The target was a DUF302 domain-containing protein from Ferroplasmaceae.

Target sequence: MFLKYKSVHTFEETVKLATDFIKSKGITVFSIIDHRKNADNAGLEMQNETLILFGSPVVGTLLMKENPEIGIELPSKLLIYSTNSDVYILYKDPEEFLKVYAIRESTDAIEKLKMLYKQIVEQVI

Starting binder sequence: SEEEERALLRRQAAVLSKLWLLMMAAMDNPDESDDTLEYLRRRFRRAEREFERLNRELQRRRRRRRQ

Co-folded model of the target and the binder:
Amino acid sequence: MFLKYKSVHTFEETVKLATDFIKSKGITVFSIIDHRKNADNAGLEMQNETLILFGSPVVGTLLMKENPEIGIELPSKLLIYSTNSDVYILYKDPEEFLKVYAIRESTDAIEKLKMLYKQIVEQVI
Amino acid sequence: SEEEERALLRRQAAVLSKLWLLMMAAMDNPDESDDTLEYLRRRFRRAEREFERLNRELQRRRRRRRQ
Repeated sequence: MFLKYKSVHTFEETVKLATDFIKSKGITVFSIIDHRKNADNAGLEMQNETLILFGSPVVGTLLMKENPEIGIELPSKLLIYSTNSDVYILYKDPEEFLKVYAIRESTDAIEKLKMLYKQIVEQVI
Repeated sequence: SEEEERALLRRQAAVLSKLWLLMMAAMDNPDESDDTLEYLRRRFRRAEREFERLNRELQRRRRRRRQ
């Protein structure tokens, strides 16, 4: 299930606030994928849309040791996009990973990830 | 009003953050009782459900305005 929230900030501010918060927690931002820039390079038009890839080895390793298949969901992803002047932040609810990947030992890792997303959301609502 | 609902959402986010900090401190404390941990987990999950409920209501209200 996707969780979606409206930001009260501009698109650029929302990306910066989310990125800065993630880094402030000592969490690595592996990549920032600028979908609009990629579309521009191909001669196509689209709305502002950016995917932030982030994570830590500790959380990811605990999850993947329990079930290697959860690795397809990692690193953690946060999507920010704009439409008709509204800016949204969106992510997959990590709670769903408990059932899908039968995570039973590393539930604290899932709870920490859920809360990290909520804290990011708090920066922009 | 939408402004009141947004204010509630932000206030609920603050509640969730505070419960998280208390829960993390309790989990890191080897002397903390299982009863206290269970109480904090229940409070955190309740706060989380309320936060998501408020957000869903905001989303529904925004959709109705666009119609």

All structures and effects on binding described here were computed rather than measured, and are at best plausible estimates.

## Design 1: W20N and E52W

In the starting binder, the first baseline, Trp20 lay against target Glu111, Lys112 and Met115, while Glu52 touched target Leu3, hydrogen-bonded to Tyr5 and formed a salt bridge with Lys118. Substituting W20N and E52W reduced predicted binding. No reliable complex emerged, and the loss of either the ring or the charge could have been responsible.

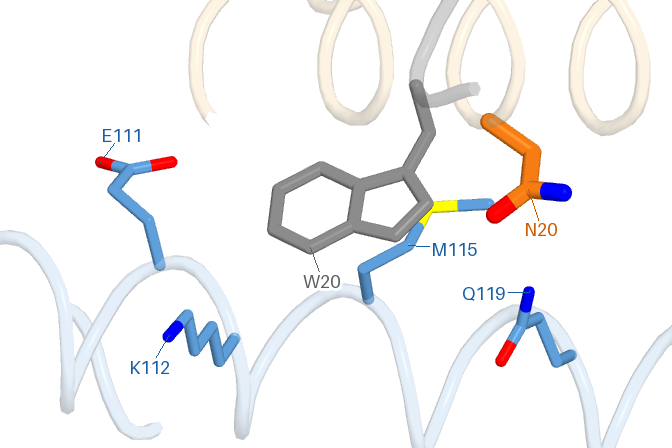
W20N overlaid on the baseline pose, with the old side chain gray, the new one orange, and target Glu111, Lys112, Met115 and Gln119 blue. These views use one predicted model apiece and draw its polar contacts as dashes; the text counts only contacts that most of the models share.

## Design 2: F51A and R66E

F51A removed a ring that contacted target Tyr5, Lys118 and Ile125, and R66E reversed a charge paired with target Asp86. The modelled interaction became weaker, and the binder's placement was uncertain. Alanine probably left a hydrophobic patch uncovered, while glutamate may have repelled Asp86.

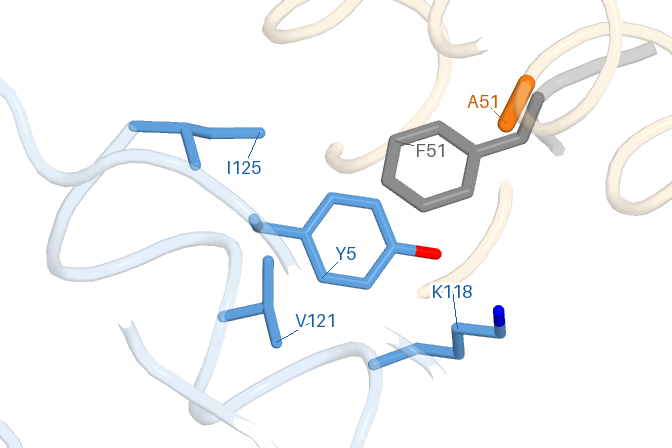
F51A beside target Tyr5, Lys118, Val121 and Ile125.

## Design 3: M24I and E48L

Binder Met24 rested on target Lys112, and Glu48 formed salt bridges with target Lys114 and Lys118 while lying near the like-charged Glu111. With M24I and E48L, predicted binding fell and no dependable structure was obtained. Losing the lysine pairings may have cost more than relieving the repulsion gained.

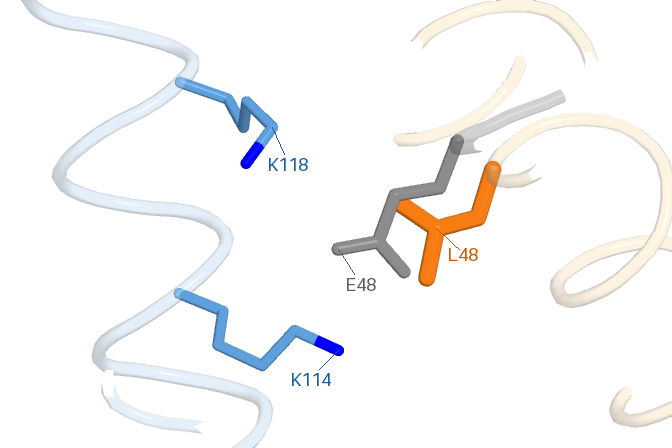
E48L superimposed on the baseline pose, with target Lys114 and Lys118.

## Design 4: A14M and R45K

A14M and R45K altered residues that only grazed target Glu122 and Glu111, respectively. The modelled interaction weakened, leaving no well-defined arrangement of the chains. Such marginal contacts did not explain the result.

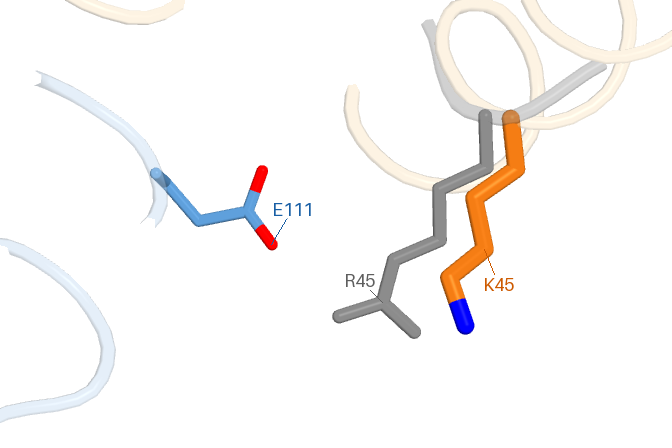
R45K near target Glu111, overlaid on the baseline pose.

## Design 5: F44N and R62E

F44N replaced a ring lying on target Met115, and R62E replaced an arginine pressed against the similarly charged target Lys6. Predicted binding improved, and this design became the baseline.

Binder Glu62 formed a salt bridge with Lys6, whereas Asn44 made no consistent contact. Binder Trp20 shifted its packing from target Glu111 and Lys112 to Lys114 and Lys118. Turning repulsion into attraction at Lys6 was the likeliest benefit, although the substitutions were not tested separately.

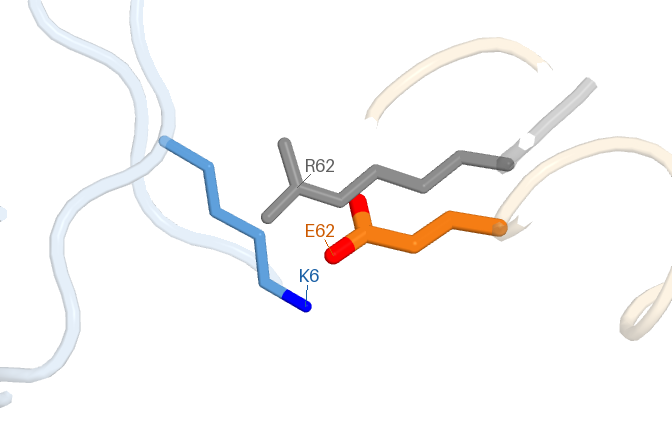
R62E beside target Lys6.

## Design 6: R6E and E62M

Binder Arg6 touched target Val8 and sat near target Lys6, the salt-bridge partner of binder Glu62. R6E with E62M greatly reduced predicted binding, and the binder could not be placed reliably. An acid at binder position 6 apparently did not make up for the one removed from position 62.

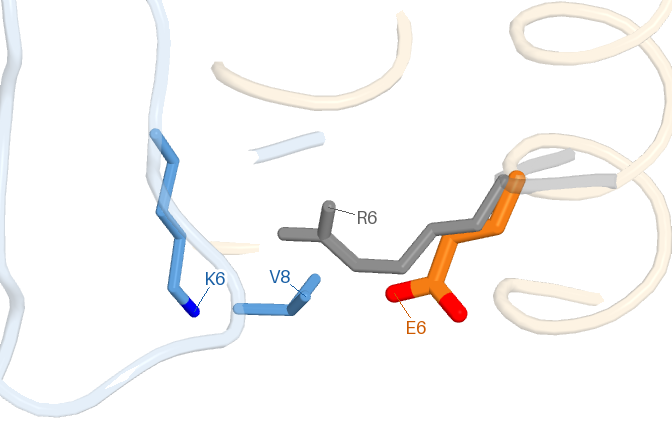
R6E laid over the baseline pose, with target Lys6 and Val8.

## Design 7: S17Q and W20A

S17Q lengthened a side chain hydrogen-bonded to target Glu122. W20A removed a ring that contacted target Lys114, Met115 and Lys118 and hydrogen-bonded to the Glu111 backbone. The modelled interaction was much weaker, with no trustworthy geometry. Crowding by glutamine and lost tryptophan packing were both possible causes, which this pair could not distinguish.

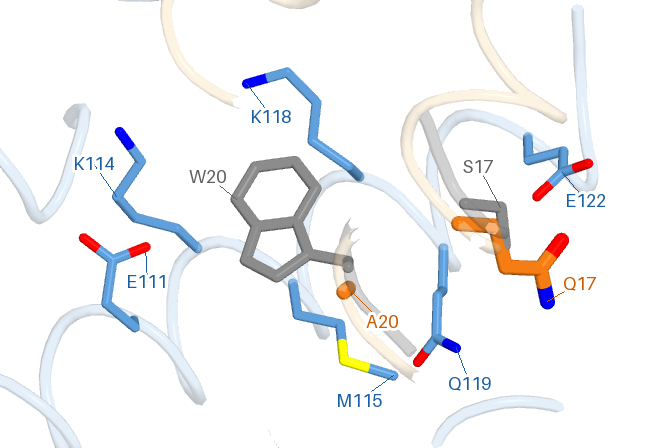
W20A and S17Q overlaid on the baseline pose, with target Glu111, Lys114, Met115, Lys118, Gln119 and Glu122.

## Design 8: L9F and E62A

L9F enlarged a residue resting on target Ile125, and E62A removed the acid paired with target Lys6. Predicted binding dropped sharply, and the complex was poorly defined. As in design 6, the missing salt bridge was a plausible cause, though phenylalanine may also have fitted badly.

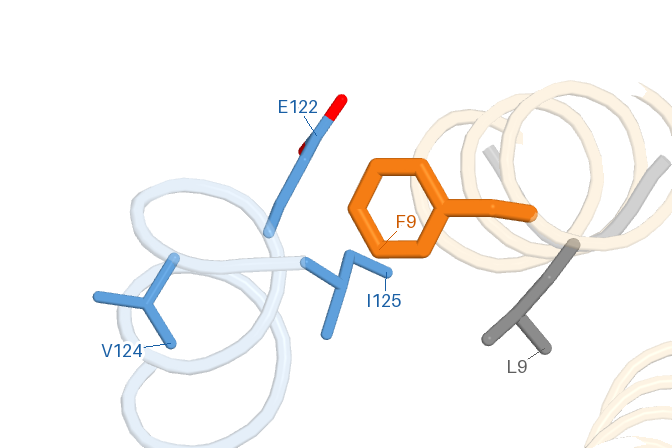
L9F superimposed on the baseline pose near target Glu122, Val124 and Ile125.

## Design 9: L21D and E48D

Binder Leu21 touched target Met115, while Glu48 paired with target Lys114 and Lys118 but lay close to the acidic Asp93. L21D and E48D strengthened the modelled interaction, and both were carried into the baseline.

Asp48 kept both salt bridges without approaching Asp93. Binder Asp21 and Ser17 gained hydrogen bonds to target Gln119, and binder Arg41 paired with target Asp108. The shorter acid may have eased repulsion while the new polar contacts added attraction, but their shares were unresolved.

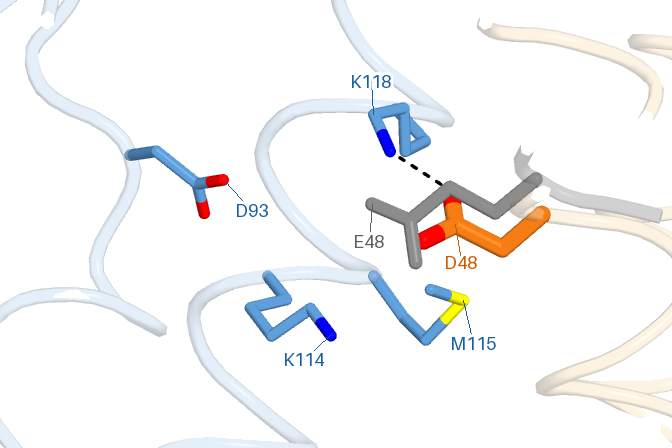
E48D among target Asp93, Lys114, Met115 and Lys118.

## Design 10: D48Q and F51L

D48Q neutralized the partner of target Lys114 and Lys118, and F51L replaced the ring against target Tyr5, Lys118 and Ile125. A large reduction in predicted binding followed. Gln48 hydrogen-bonded to target Glu111 and Lys114 and touched Met115, while Leu51 reached only Lys118. Neutral hydrogen bonds probably compensated poorly for salt bridges, and leucine seemed too small to span the hydrophobic patch.

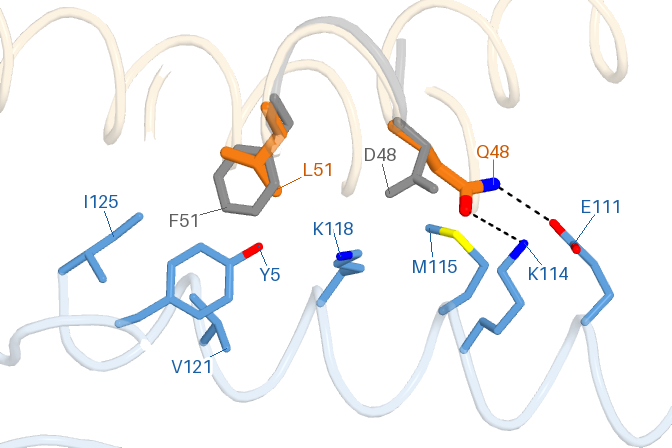
D48Q and F51L with target Tyr5, Glu111, Lys114, Met115, Lys118, Val121 and Ile125.

## Design 11: A14G and E52N

Binder Ala14 lightly brushed target Glu122, while Glu52 touched target Leu3, hydrogen-bonded to Tyr5 and paired with Lys118. After A14G and E52N, the modelled interaction was far weaker and its geometry unclear. Glycine may have destabilized the first helix, and the shorter, neutral asparagine could not supply a salt bridge.

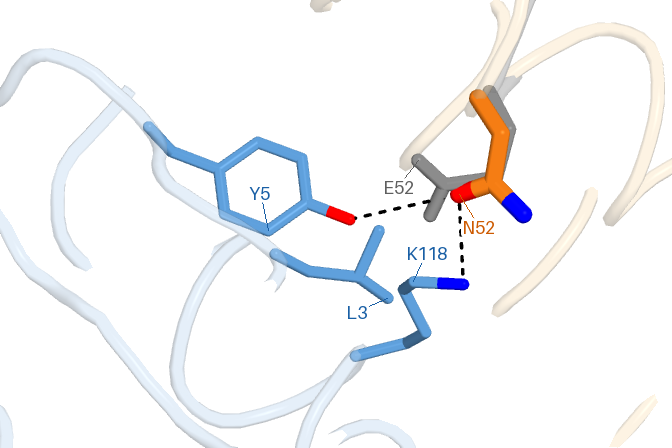
E52N overlaid on the baseline pose, with target Leu3, Tyr5 and Lys118.

## Design 12: L16Y and R45V

L16Y changed a leucine lying against target Met115 and Lys118, and R45V changed an arginine with no persistent target contact. Predicted binding was greatly reduced. Tyr16 retained only the Lys118 contact, and Val45 remained unengaged. These modest changes did not explain so large an effect, though tyrosine's bulk or valine's low helix propensity may have contributed.

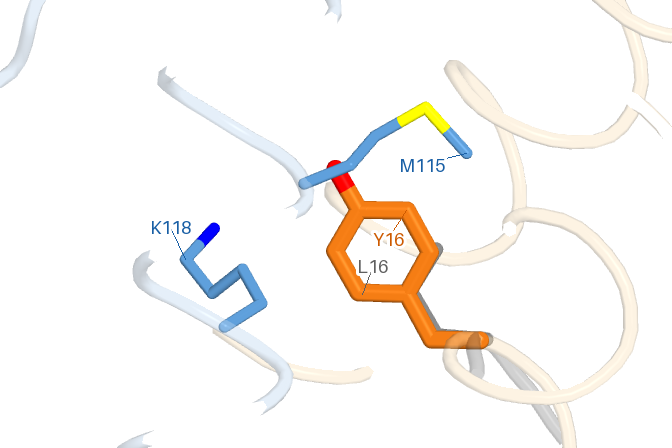
L16Y beside target Met115 and Lys118.

## Design 13: W20A and N44F

W20A removed the ring then lying on target Glu111, Lys112 and Met115, and N44F restored phenylalanine where asparagine scarcely reached Met115. The modelled interaction became much stronger, making this design the baseline.

Ala20 fitted against target Met115 and Gln119, and Phe44 against Lys114 and Met115. Binder Asp21 and Asp28 gained salt bridges to target Lys25 and Lys112, respectively. Alanine may have let the first helix settle closer while phenylalanine covered Met115. The contrast with design 7, which also contained W20A, suggested that the accompanying residues mattered.

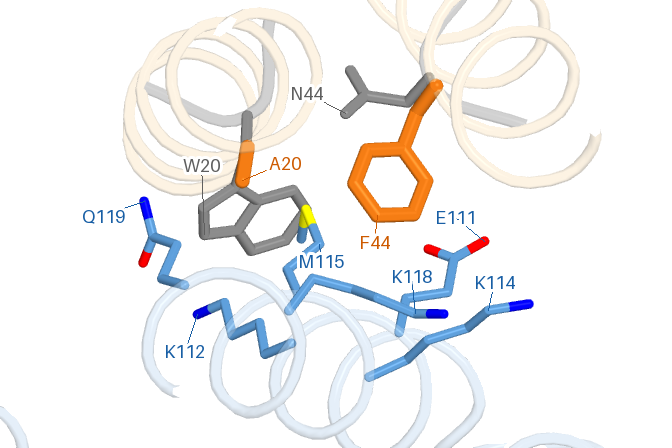
W20A and N44F with target Glu111, Lys112, Lys114, Met115, Lys118 and Gln119.

## Design 14: D28T and F51D

Binder Asp28 paired with target Lys112, and Phe51 covered target Tyr5, Val121 and Ile125. D28T and F51D reduced predicted binding steeply, and no credible complex resulted. A charge on that hydrophobic surface was probably costly, as was the loss of an acid beside Lys112.

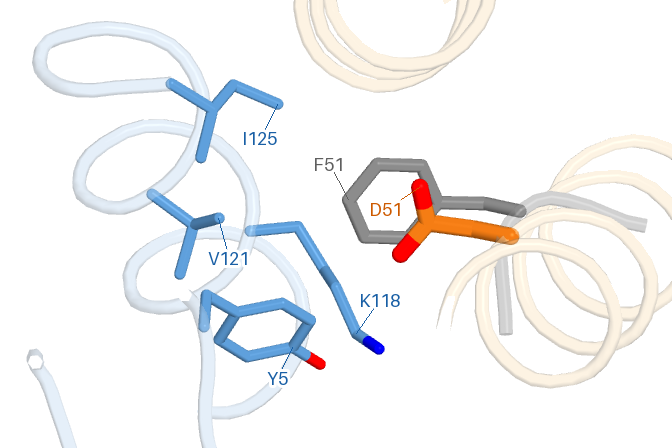
F51D laid over the baseline pose, with target Tyr5, Lys118, Val121 and Ile125.

## Design 15: E52R and E62Q

E52R reversed the charge that engaged target Tyr5 and Lys118, and E62Q neutralized the partner of target Lys6. The modelled interaction weakened greatly. Arg52 touched target Leu3 and paired with Asp93, but sat near the positive Lys118. Gln62 hardly reached Lys6, and binder Asp48 lost its bridge to target Lys114. The new pairing apparently could not offset those lost with the lysines.

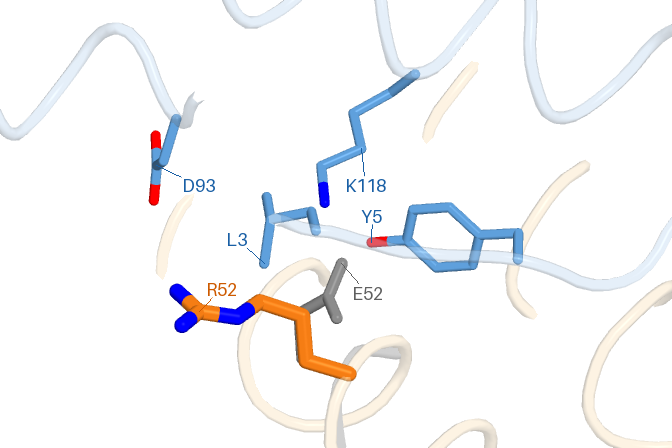
E52R among target Leu3, Tyr5, Asp93 and Lys118.

## Design 16: L9W and R66M

Binder Leu9 contacted target Ile125, and Arg66 formed a salt bridge with target Asp86. Predicted binding was much lower with L9W and R66M, and the binder's position was unresolved. Echoing design 8, this pair combined a bulky ring at position 9 with a lost charge, and either could have been responsible.

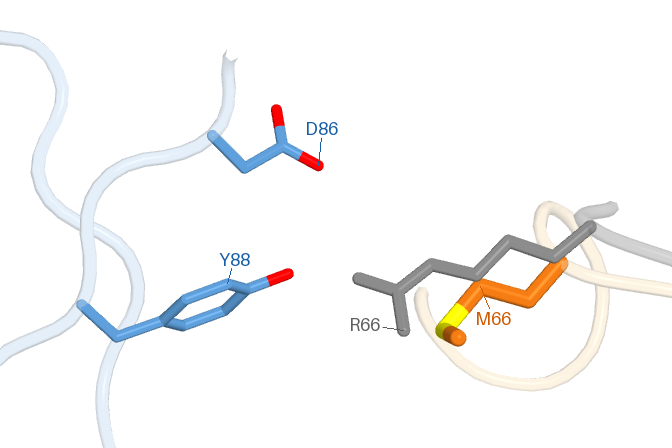
R66M superimposed on the baseline pose near target Asp86 and Tyr88.

## Design 17: D21Q and Q59Y

D21Q replaced the acid that engaged target Lys25 and Gln119, and Q59Y replaced an amide hydrogen-bonded to the backbone of target Lys4. The result was a far weaker modelled interaction without a reliable structure. Glutamine could not preserve the salt bridge, and tyrosine may have been too large to keep the backbone bond.

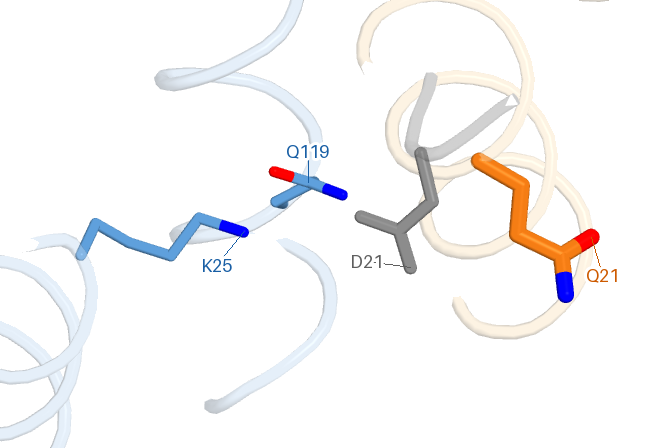
D21Q overlaid on the baseline pose, with target Lys25 and Gln119.

## Design 18: A14R and S17K

Binder Ala14 skimmed target Glu122, while Ser17 lay against that glutamate and hydrogen-bonded to target Gln119. A14R and S17K sharply reduced predicted binding, leaving the new contacts uncertain. Although positive charges might have complemented Glu122, these long side chains probably fitted poorly where the helices approached closely.

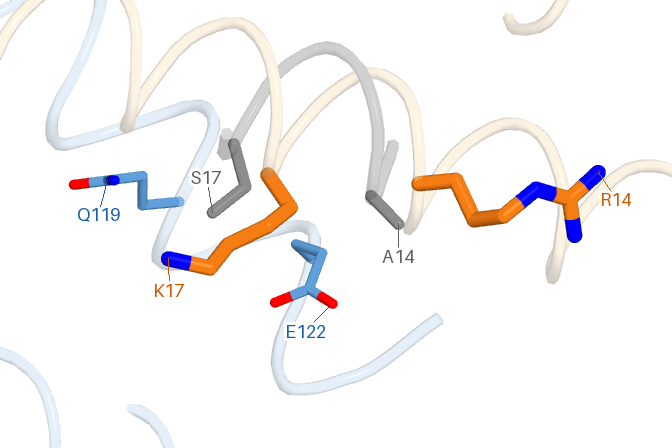
S17K and A14R laid over the baseline pose, with target Gln119 and Glu122.

## Design 19: F44V and R66V

F44V shortened the residue covering target Lys114 and Met115, and R66V removed the partner of target Asp86. The modelled interaction became much weaker. Neither valine maintained a target contact, binder Asp48 lost its bridge to Lys114, and binder Phe51 lost contact with target Val121. The valines probably lacked the necessary reach, and their branching may also have disfavored the second helix.

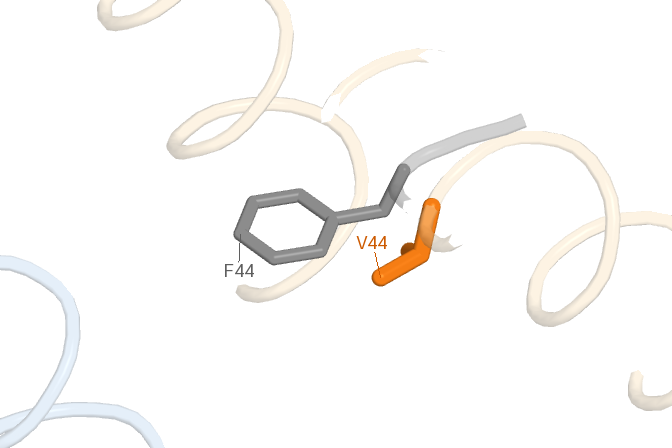
F44V with the baseline binder laid onto the new pose and no target residue close enough to be drawn.

## What the predictions favored

Design 13 ranked best overall, with predicted binding far stronger than that of the starting binder. It carried W20A, L21D, E48D and R62E, with the original Phe44 restored.

Final binder sequence: SEEEERALLRRQAAVLSKLADLMMAAMDNPDESDDTLEYLRRRFRRADREFERLNRELQRRERRRRQ

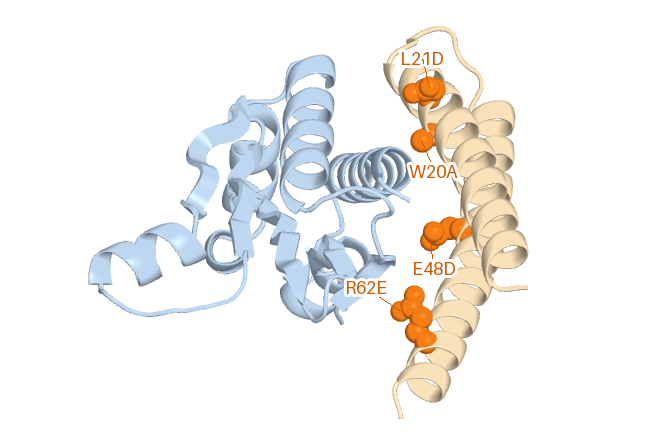
The final complex, with the target pale blue, the binder pale orange and side chains differing from the start shown as orange spheres.

Because substitutions came in pairs, preferences at single positions remained inferences. The predictions favored a hydrophobic center, with binder Phe51 on target Tyr5, Val121 and Ile125, and binder Phe44 on target Lys114 and Met115. Along the first helix, they favored leucines at positions 9 and 16, against target Ile125 and Lys118, and small residues (Ala14, Ser17 and, alongside Phe44, Ala20) facing the target helix that bears Met115, Gln119 and Glu122.

Around this center, the preferred binder matched target lysines with acids: Asp21 with Lys25, Asp28 with Lys112, Asp48 with Lys114 and Lys118, Glu52 with Lys118, and Glu62 with Lys6. Binder Arg41 and Arg66 complemented target Asp108 and Asp86, respectively, while the amides of binder Asn55 and Gln59 hydrogen-bonded to the backbone of target Lys4.

The predictions argued against neutralizing or reversing the paired charges, replacing Phe51 with a smaller or charged residue, adding bulk at binder positions 9, 14, 16, 17 or 59, and introducing glycine or valine at the helical positions tested.